# Reshaping a minibinder against a HAD family hydrolase

A phenylalanine sat in the first strand of our target, a HAD family hydrolase from Hypocreales, just where a strand and a loop of a 71-residue minibinder converged. All structures and binding effects here came from computation, and none was measured in an experiment.

Target sequence: MEPTRTKVIYFDLDGTLFDHDHSLRQAISAIHKKYSAPTEKTIEGNKADTRKIHLIFRSLGLPKPSLDEVQQVRDAYRALYRANRRPTAGSVETLVRLRERGYRIGIITNGQIQGQTEKAKAIGILHLTDRIITSEEAGHRKPDRRIFQYAIEQLGTNP

Starting binder: MEVELVYIKKLSRNKVRVYIIDKNANVLKEEDVEYDPDEPSEKTVEYGKGKSVVLIEAKNELPFAAEDVES

In silico complex, binder last:
């Protein structure tokens, strides 16, 4: 006898439930504070590797950074990004409402299991979700159909 | 063909991309839905003849799928 399925909805994480732009803007404040040359468009992505730090300095018209400056900027960037994690406006309320309506709620996200789980916990939505599917776990990234196939298979195995 | 899951990705302040996906991971429908977070309304995404998913909107919330509708 087959069980009756509940309604299921999945969300993206970064930019959908998690306010990535807020964390990014706060993280670039490390450069702004140090060098008084802010630009909200300069930093692409959420990684502060050495090459990207050099490109950021160049785009801001700043001198080439020393190795110590690179390390300081990288550390400050990551710390500020993490300290300013928040949900997008309305996300928590939406998830609470869906749970009240009996939906099964999941997240499908490109990223590592530990990192994406910590984002969901930090913004207070982990306990509101029934499953987080990461590309690390699935072995496939969005938009590859196989990450969605993996997510569907997990619904059949984890009531 | 029946809906197995609905996947929602926010594209901007007032736009989401909705994916309606069957049990074999086929995307039956991929549609960009504009909405006004200040003026909520229901939206319908058709994915087959007489088959739709209703997106419910509430003020300052993400649209979300509420029902799988057949007619």
């Amino acid at each position: 006898m087959e069980p009756t399925r509940t309604k299921v909805i999945y969300f993206d994480l970064d930019g959908t439930l998690f306010d990535h732009d807020h964390s990014l803007r706060q993280a670039i404040s490390a450069i702004h504070k140090k060098y008084s040359a802010p630009t909200e468009k300069t930093i692409e992505g959420n990684k502060a590797d050495t090459r990207k730090i050099h490109l950021i300095f160049r785009s801001l018209g700043l001198p080439k950074p020393s190795l110590d400056e690179v390390q300081q900027v990288r550390d400050a960037y990551r710390a500020l990004y993490r300290a300013n994690r928040r949900p997008t406006a309305g996300s928590v309320e939406t998830l609470v409402r869906l749970r009240e309506r009996g939906y099964r709620i999941g997240i499908i996200t490109n990223g590592q299991i530990q990192g994406q789980t910590e984002k969901a916990k930090a913004i207070g939505i982990l306990h509101l979700t029934d499953r987080i599917i990461t590309s690390e776990e699935a072995g496939h990234r969005k938009p590859d159909r196989r990450i969605f196939q993996y997510a569907i298979e997990q619904l059949g195995t984890n009531p | 063909m029946e809906v197995e899951l609905v996947y929602i990705k926010k594209l901007s302040r007032n736009k989401v991309r909705v994916y309606i996906i069957d049990k074999n991971a086929n995307v039956l429908k991929e549609e960009d839905v504009e909405y006004d977070p200040d003026e909520p309304s229901e939206k319908t995404v058709e994915y087959g003849k007489g088959k739709s998913v209703v997106l419910i909107e509430a003020k300052n919330e993400l649209p979300f799928a509420a029902e799988d509708v057949e007619s």

That residue was the target's Phe11, touched by the binder's Tyr7, Ile8 and Leu62. The binder's first strand paired, backbone to backbone, with target Tyr10 and Asp12. Two target helices flanked this pairing, one carrying Thr94, Arg97 and Arg101, the other Arg145, Phe148 and Ile152. Each round made swaps in the best binder so far, the working design, and was compared with it.

## 1. Leu62 to Asp, Glu67 to Gln

Swapping Leu62 to Asp and Glu67 to Gln was predicted to be deleterious. Leucine had rested against target Phe11 and Thr94, with a backbone hydrogen bond to the latter. Aspartate held no lasting contact, and the binder shifted. Since position 67 had only grazed the target, the likelier cause was a charge placed on a largely nonpolar patch. The starting design stayed.

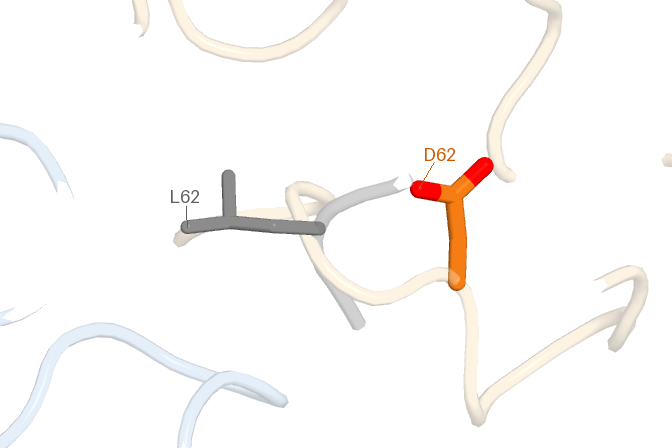
Leu62 to Asp, with the old binder overlaid on the new pose, the old side chain gray and the new orange; target residues, otherwise blue, were too distant to draw. Here and below, any dashes link polar atoms that lie close in one sampled model; the discussion ignores those that don't recur across predictions.

## 2. Lys10 to Gln, Leu62 to Val

Predicted binding was far weaker with Lys10 to Gln and Leu62 to Val, and both were dropped. Glutamine preserved the contacts with target Thr16, whereas valine lost those with target Phe11 and Thr94. Being nonpolar was apparently not enough at position 62, where the shorter valine probably lacked the reach.

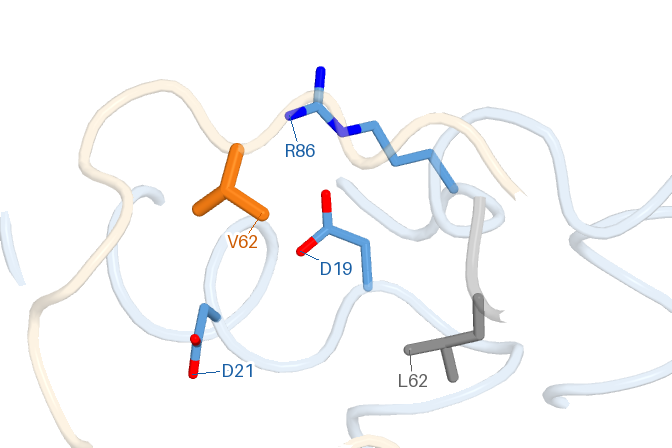
Leu62 to Val, with the old binder overlaid on the new pose, beside target Asp19, Asp21 and Arg86.

## 3. Tyr7 to Phe, Ala25 to Gly, Ile56 to Glu, Asp68 to Val

The calculation favored Tyr7 to Phe, Ala25 to Gly, Ile56 to Glu and Asp68 to Val, so all four entered the working design. Phenylalanine gave up a hydrogen bond to target Lys142 but kept the ring's packing, including against target Tyr10, Phe11, Ile108 and Phe148. Glutamate formed a salt bridge with target Arg101, which isoleucine had only brushed. Valine met target Thr6, while glycine loosened contact with target Phe148 and Gln149. The strand pairing also extended to target Val8. No single swap could be credited.

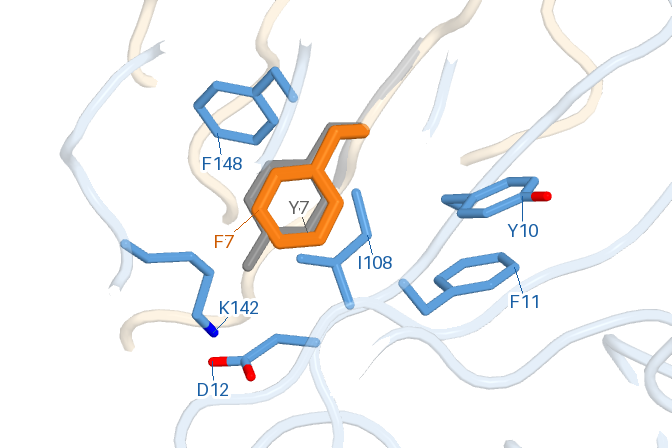
Tyr7 to Phe among target Tyr10, Phe11, Asp12, Ile108, Lys142 and Phe148.

## 4. Phe7 to Trp, Lys23 to Arg

Phe7 to Trp with Lys23 to Arg was expected to reduce affinity, and the pair was set aside. Tryptophan kept the same neighbors and added a hydrogen bond to the backbone of target Phe11, while position 23 stayed peripheral. However, the binder's Leu5 and Val6 lost their hold on target Val8. The bigger ring may have fitted only by disturbing its own strand.

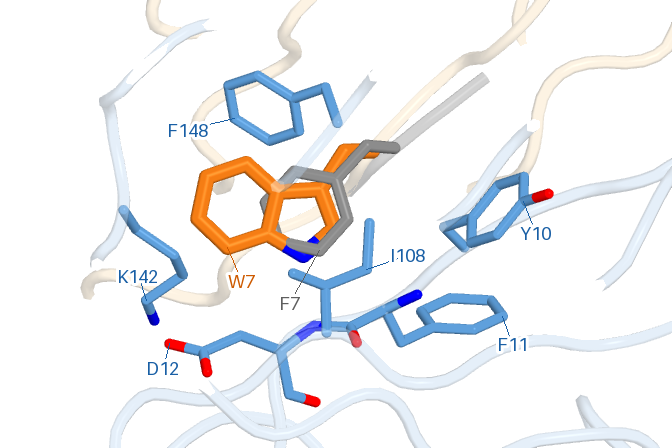
Phe7 to Trp among target Tyr10, Phe11, Asp12, Ile108, Lys142 and Phe148.

## 5. Glu57 to Val, Ala58 to Trp

Together, Glu57 to Val and Ala58 to Trp were predicted to stabilize the complex, and both were kept. Neither position had steadily touched the target, but tryptophan now lay against target Arg97 and Arg101. Aromatic faces suit arginine's flat, positively charged tip, which plausibly explained the gain. The pose also moved, though, bringing the binder's Glu4 to target Thr157 and Asn158.

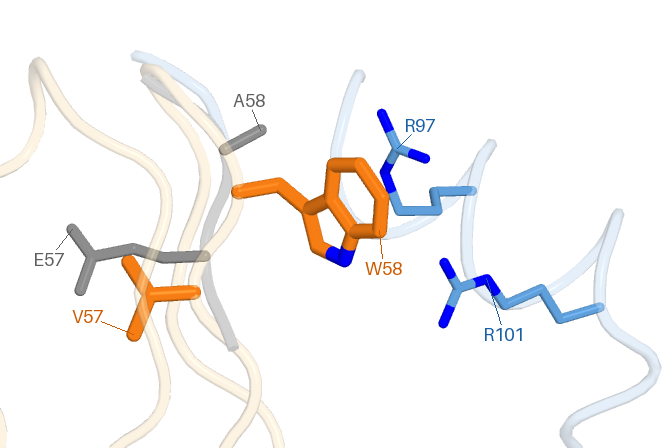
Ala58 to Trp and Glu57 to Val, with target Arg97 and Arg101.

## 6. Ile8 to Leu, Asp22 to Gln, Asn24 to Ser, Ala65 to Phe

The combination of Ile8 to Leu, Asp22 to Gln, Asn24 to Ser and Ala65 to Phe was predicted to be neutral. The first three preserved their contacts, mostly backbone hydrogen bonds. Phenylalanine gained packing against target Ile9 and Asn158, but the binder's Trp58 left target Arg101, perhaps an even trade. The working design was unchanged.

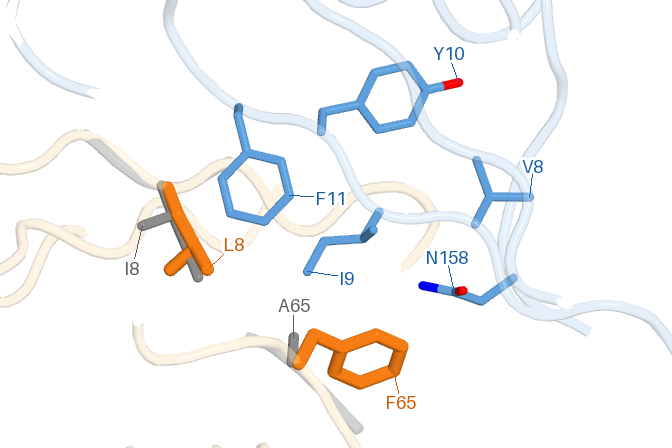
Ile8 to Leu and Ala65 to Phe, with target Val8, Ile9, Tyr10, Phe11 and Asn158.

## 7. Lys9 to Phe, Ile21 to Met

Lys9 to Phe and Ile21 to Met left predicted binding about the same, and neither was adopted. Position 9 still leaned on target Asp12, where lysine had made no salt bridge to lose. Methionine replaced isoleucine against target Phe148, one nonpolar side chain standing in for another.

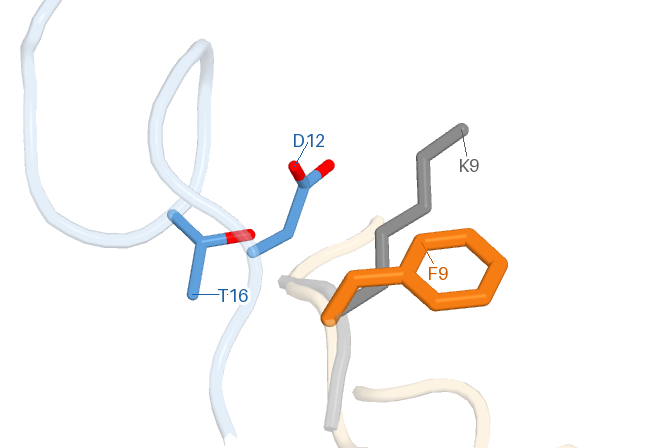
Lys9 to Phe, with target Asp12 and Thr16.

## 8. Val6 to Glu, Phe7 to Leu, Lys10 to Arg, Ala65 to Leu

Val6 to Glu, Phe7 to Leu, Lys10 to Arg and Ala65 to Leu were jointly disfavored by the calculation and discarded. At position 7, leucine no longer reached target Asp12, Ile108 or Lys142. New hydrogen bonds, from arginine to target Thr16, Thr88 and Ala89 and from the glutamate backbone to target Tyr10, did not rescue the set. An underfilled pocket was a reasonable suspect, although four swaps blurred the cause.

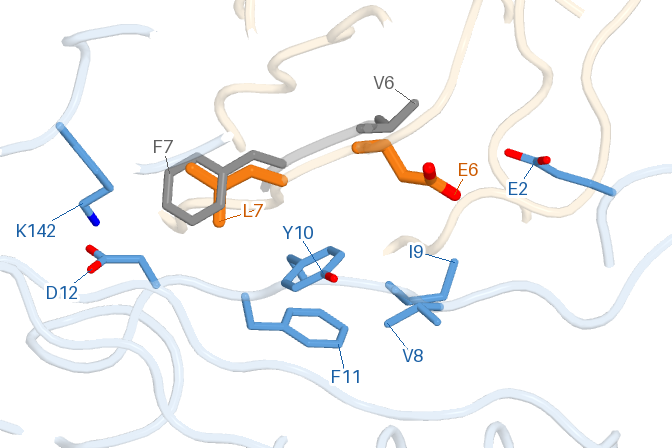
Phe7 to Leu and Val6 to Glu, with target residues including Val8, Tyr10, Phe11, Asp12 and Lys142.

## 9. Lys10 to Asn, Ser71 to Val

With Lys10 to Asn and Ser71 to Val, predicted binding was weaker, so the working design stood. Asparagine held on to target Thr16 and added a hydrogen bond to the backbone of target Gly15, while position 71 remained free. These local contacts did not explain the result, although farther off the binder's Glu4 traded target Thr157 and Asn158 for Ile152.

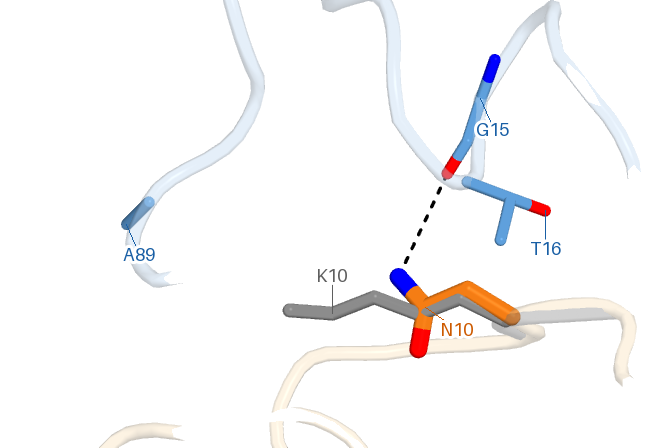
Lys10 to Asn, with target Gly15, Thr16 and Ala89.

## 10. Lys10 to Glu, Asn24 to Ser, Glu61 to Tyr, Leu62 to Ile

This round's swaps, Lys10 to Glu, Asn24 to Ser, Glu61 to Tyr and Leu62 to Ile, were predicted to destabilize the complex. The first two kept their contacts. Tyrosine replaced the salt bridge to target Arg97 with a hydrogen bond, and isoleucine, branching closer to the backbone than leucine, lost target Phe11. Either loop change could have been costly, and none of the four went forward.

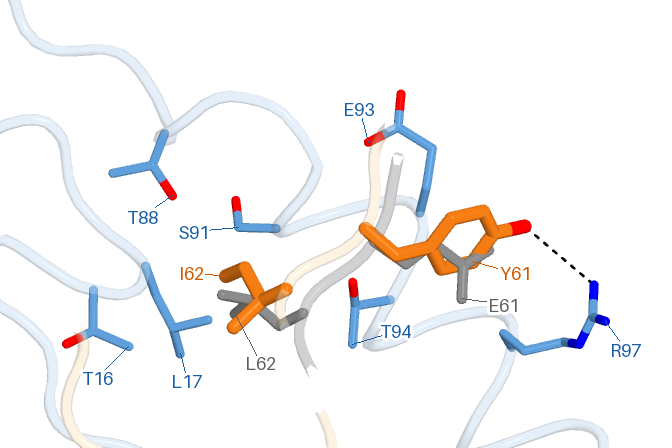
Leu62 to Ile and Glu61 to Tyr, with target residues including Ser91, Glu93, Thr94 and Arg97.

## 11. Trp58 to Tyr, Ala65 to Met

Trp58 to Tyr and Ala65 to Met were expected to enhance affinity, and they joined the working design. Tyrosine kept a ring against target Arg97 and Arg101 and added a hydrogen bond to the latter. Methionine lay along target Lys7, and its backbone bond moved from target Thr6 to Tyr103. The binder's N-terminus also engaged target Arg5, including a salt bridge from Glu4. Any of these might have contributed.

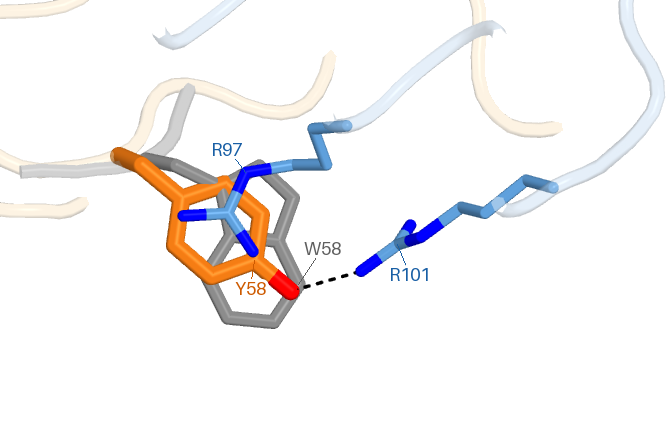
Trp58 to Tyr, with target Arg97 and Arg101.

## 12. Lys10 to Gly, Tyr58 to His, Glu61 to Asp, Met65 to Ile

The calculation strongly disfavored Lys10 to Gly, Tyr58 to His, Glu61 to Asp and Met65 to Ile, and all were dropped. Histidine lost target Arg101. Aspartate kept the salt bridge to target Arg97 but lost the packing with target Glu93 and the hydrogen bond to Thr94. Glycine retained only its backbone bond to target Thr16, and isoleucine met target Ile9 instead of Lys7. The shorter side chains at 58 and 61 probably loosened the grip on the helix.

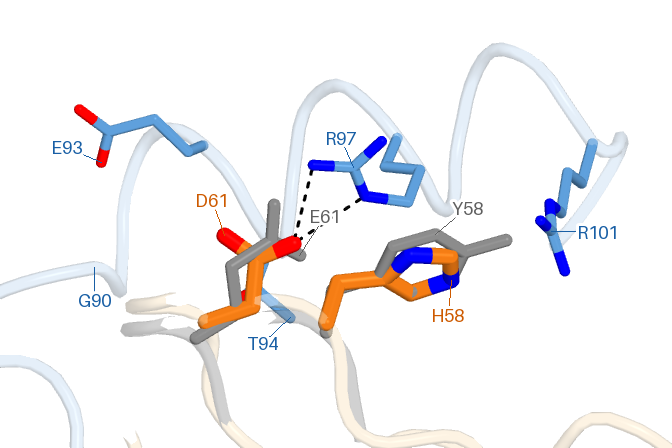
Glu61 to Asp and Tyr58 to His, with target Gly90, Glu93, Thr94, Arg97 and Arg101.

## 13. Leu5 to Trp, Gly25 to Leu

Leu5 to Trp plus Gly25 to Leu was predicted to be highly deleterious and was not kept. Both gained contacts, tryptophan with target Ile108 and Phe148, leucine with target Gln149 and Ile152. Meanwhile, the binder's Met1 and Val3 let go of target Arg5. The added bulk may have crowded this helix and displaced the binder's N-terminus.

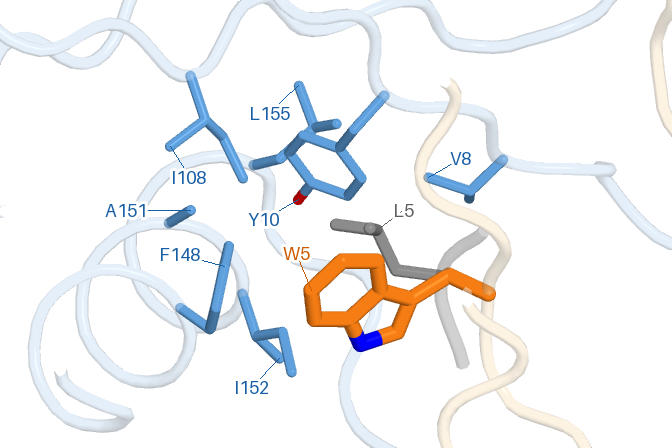
Leu5 to Trp, with target residues including Val8, Tyr10, Ile108, Phe148 and Ile152.

## 14. Lys10 to Gly, Asn24 to Val

Expected affinity hardly moved with Lys10 to Gly and Asn24 to Val, so the working design remained. Valine lost a backbone hydrogen bond to target Arg145, while glycine kept the one to target Thr16. The lysine side chain thus seemed dispensable, which pointed to the other swaps as the source of the loss in round 12.

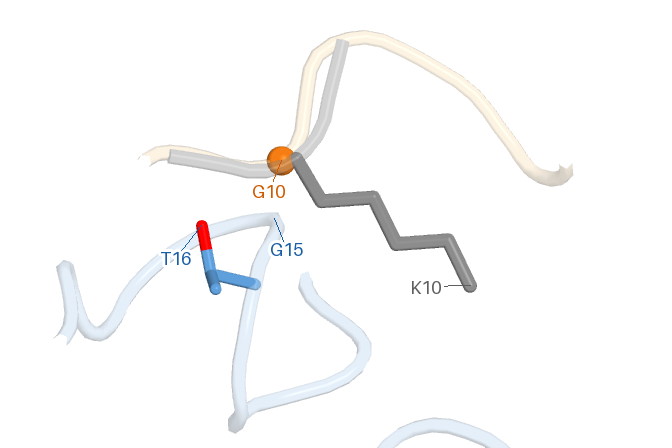
Lys10 to Gly, with target Gly15 and Thr16.

## 15. Ile8 to Leu, Glu61 to Trp

Ile8 to Leu and Glu61 to Trp were predicted to destabilize the complex greatly, and both were discarded. Leucine preserved its contacts, as in round 6. Tryptophan abandoned target Glu93, Thr94 and Arg97 and merely skimmed target Thr88 and Ala89. Losing glutamate's salt bridge and hydrogen bond was the likelier cause.

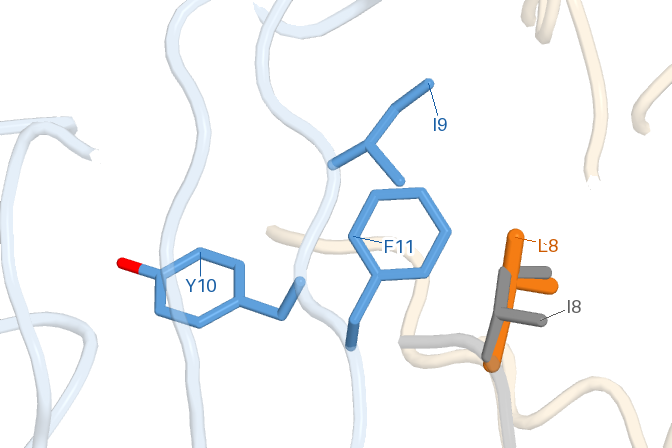
Ile8 to Leu, with target Ile9, Tyr10 and Phe11.

## 16. Lys10 to Val, Asn26 to Asp

Swapping Lys10 to Val and Asn26 to Asp was predicted to be neutral, and neither swap was retained. Valine maintained the contacts with target Thr16. Aspartate lost the hydrogen bond to target Arg145 and, despite its charge, formed no salt bridge. The bond between binder Glu61 and target Thr94 also disappeared, suggesting that it alone was not decisive.

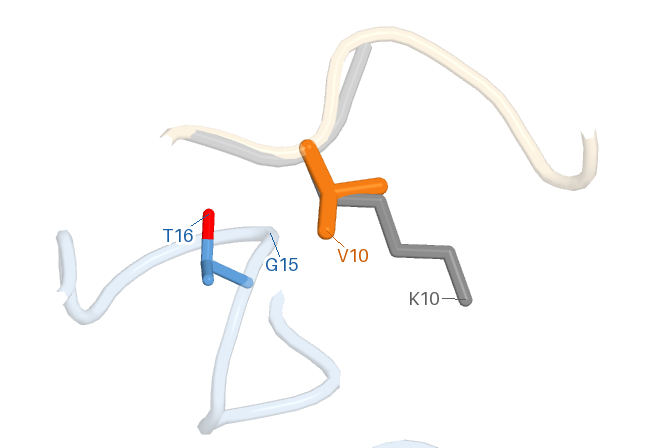
Lys10 to Val, with target Gly15 and Thr16.

## What this target wanted

The best design came from round 11, with a confidently modelled interface and far stronger predicted binding than the start. It carried Phe7, Gly25, Glu56, Val57, Tyr58, Met65 and Val68.

Final binder: MEVELVFIKKLSRNKVRVYIIDKNGNVLKEEDVEYDPDEPSEKTVEYGKGKSVVLEVYKNELPFMAEVVES

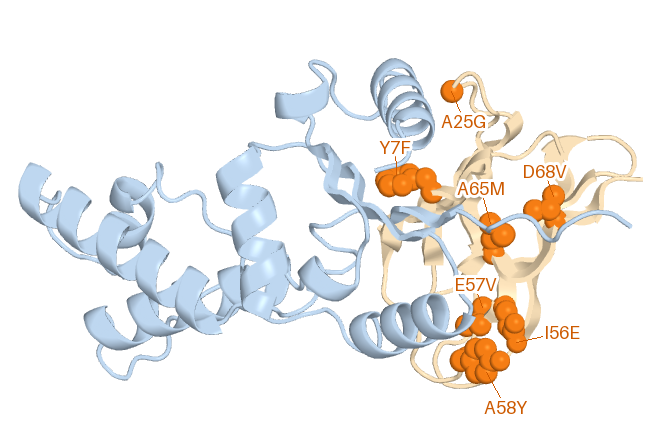
The final complex, with the target pale blue, the binder pale orange and the side chains that differed from the start as orange spheres.

The predictions favored a binder strand paired with target Val8, Tyr10 and Asp12, with phenylalanine at binder position 7 filling the pocket by target Ile108 and Phe148. In the binder's loop, they favored leucine at 62 to reach target Phe11 and Thr94. For the target's Arg97 and Arg101, they favored a mix of negative charge and aromatic surface, supplied by binder Glu56, Tyr58 and Glu61.

Binder positions 9, 10, 24 and 26 appeared more forgiving, with position 10 apparently relying on its backbone. Because swaps always came in groups, these assignments remained inferences. With that caution, the predictions argued against aspartate, valine or isoleucine at 62, replacing glutamate at 61, histidine at 58, leucine or tryptophan at 7, and added bulk at 5 and 25 together.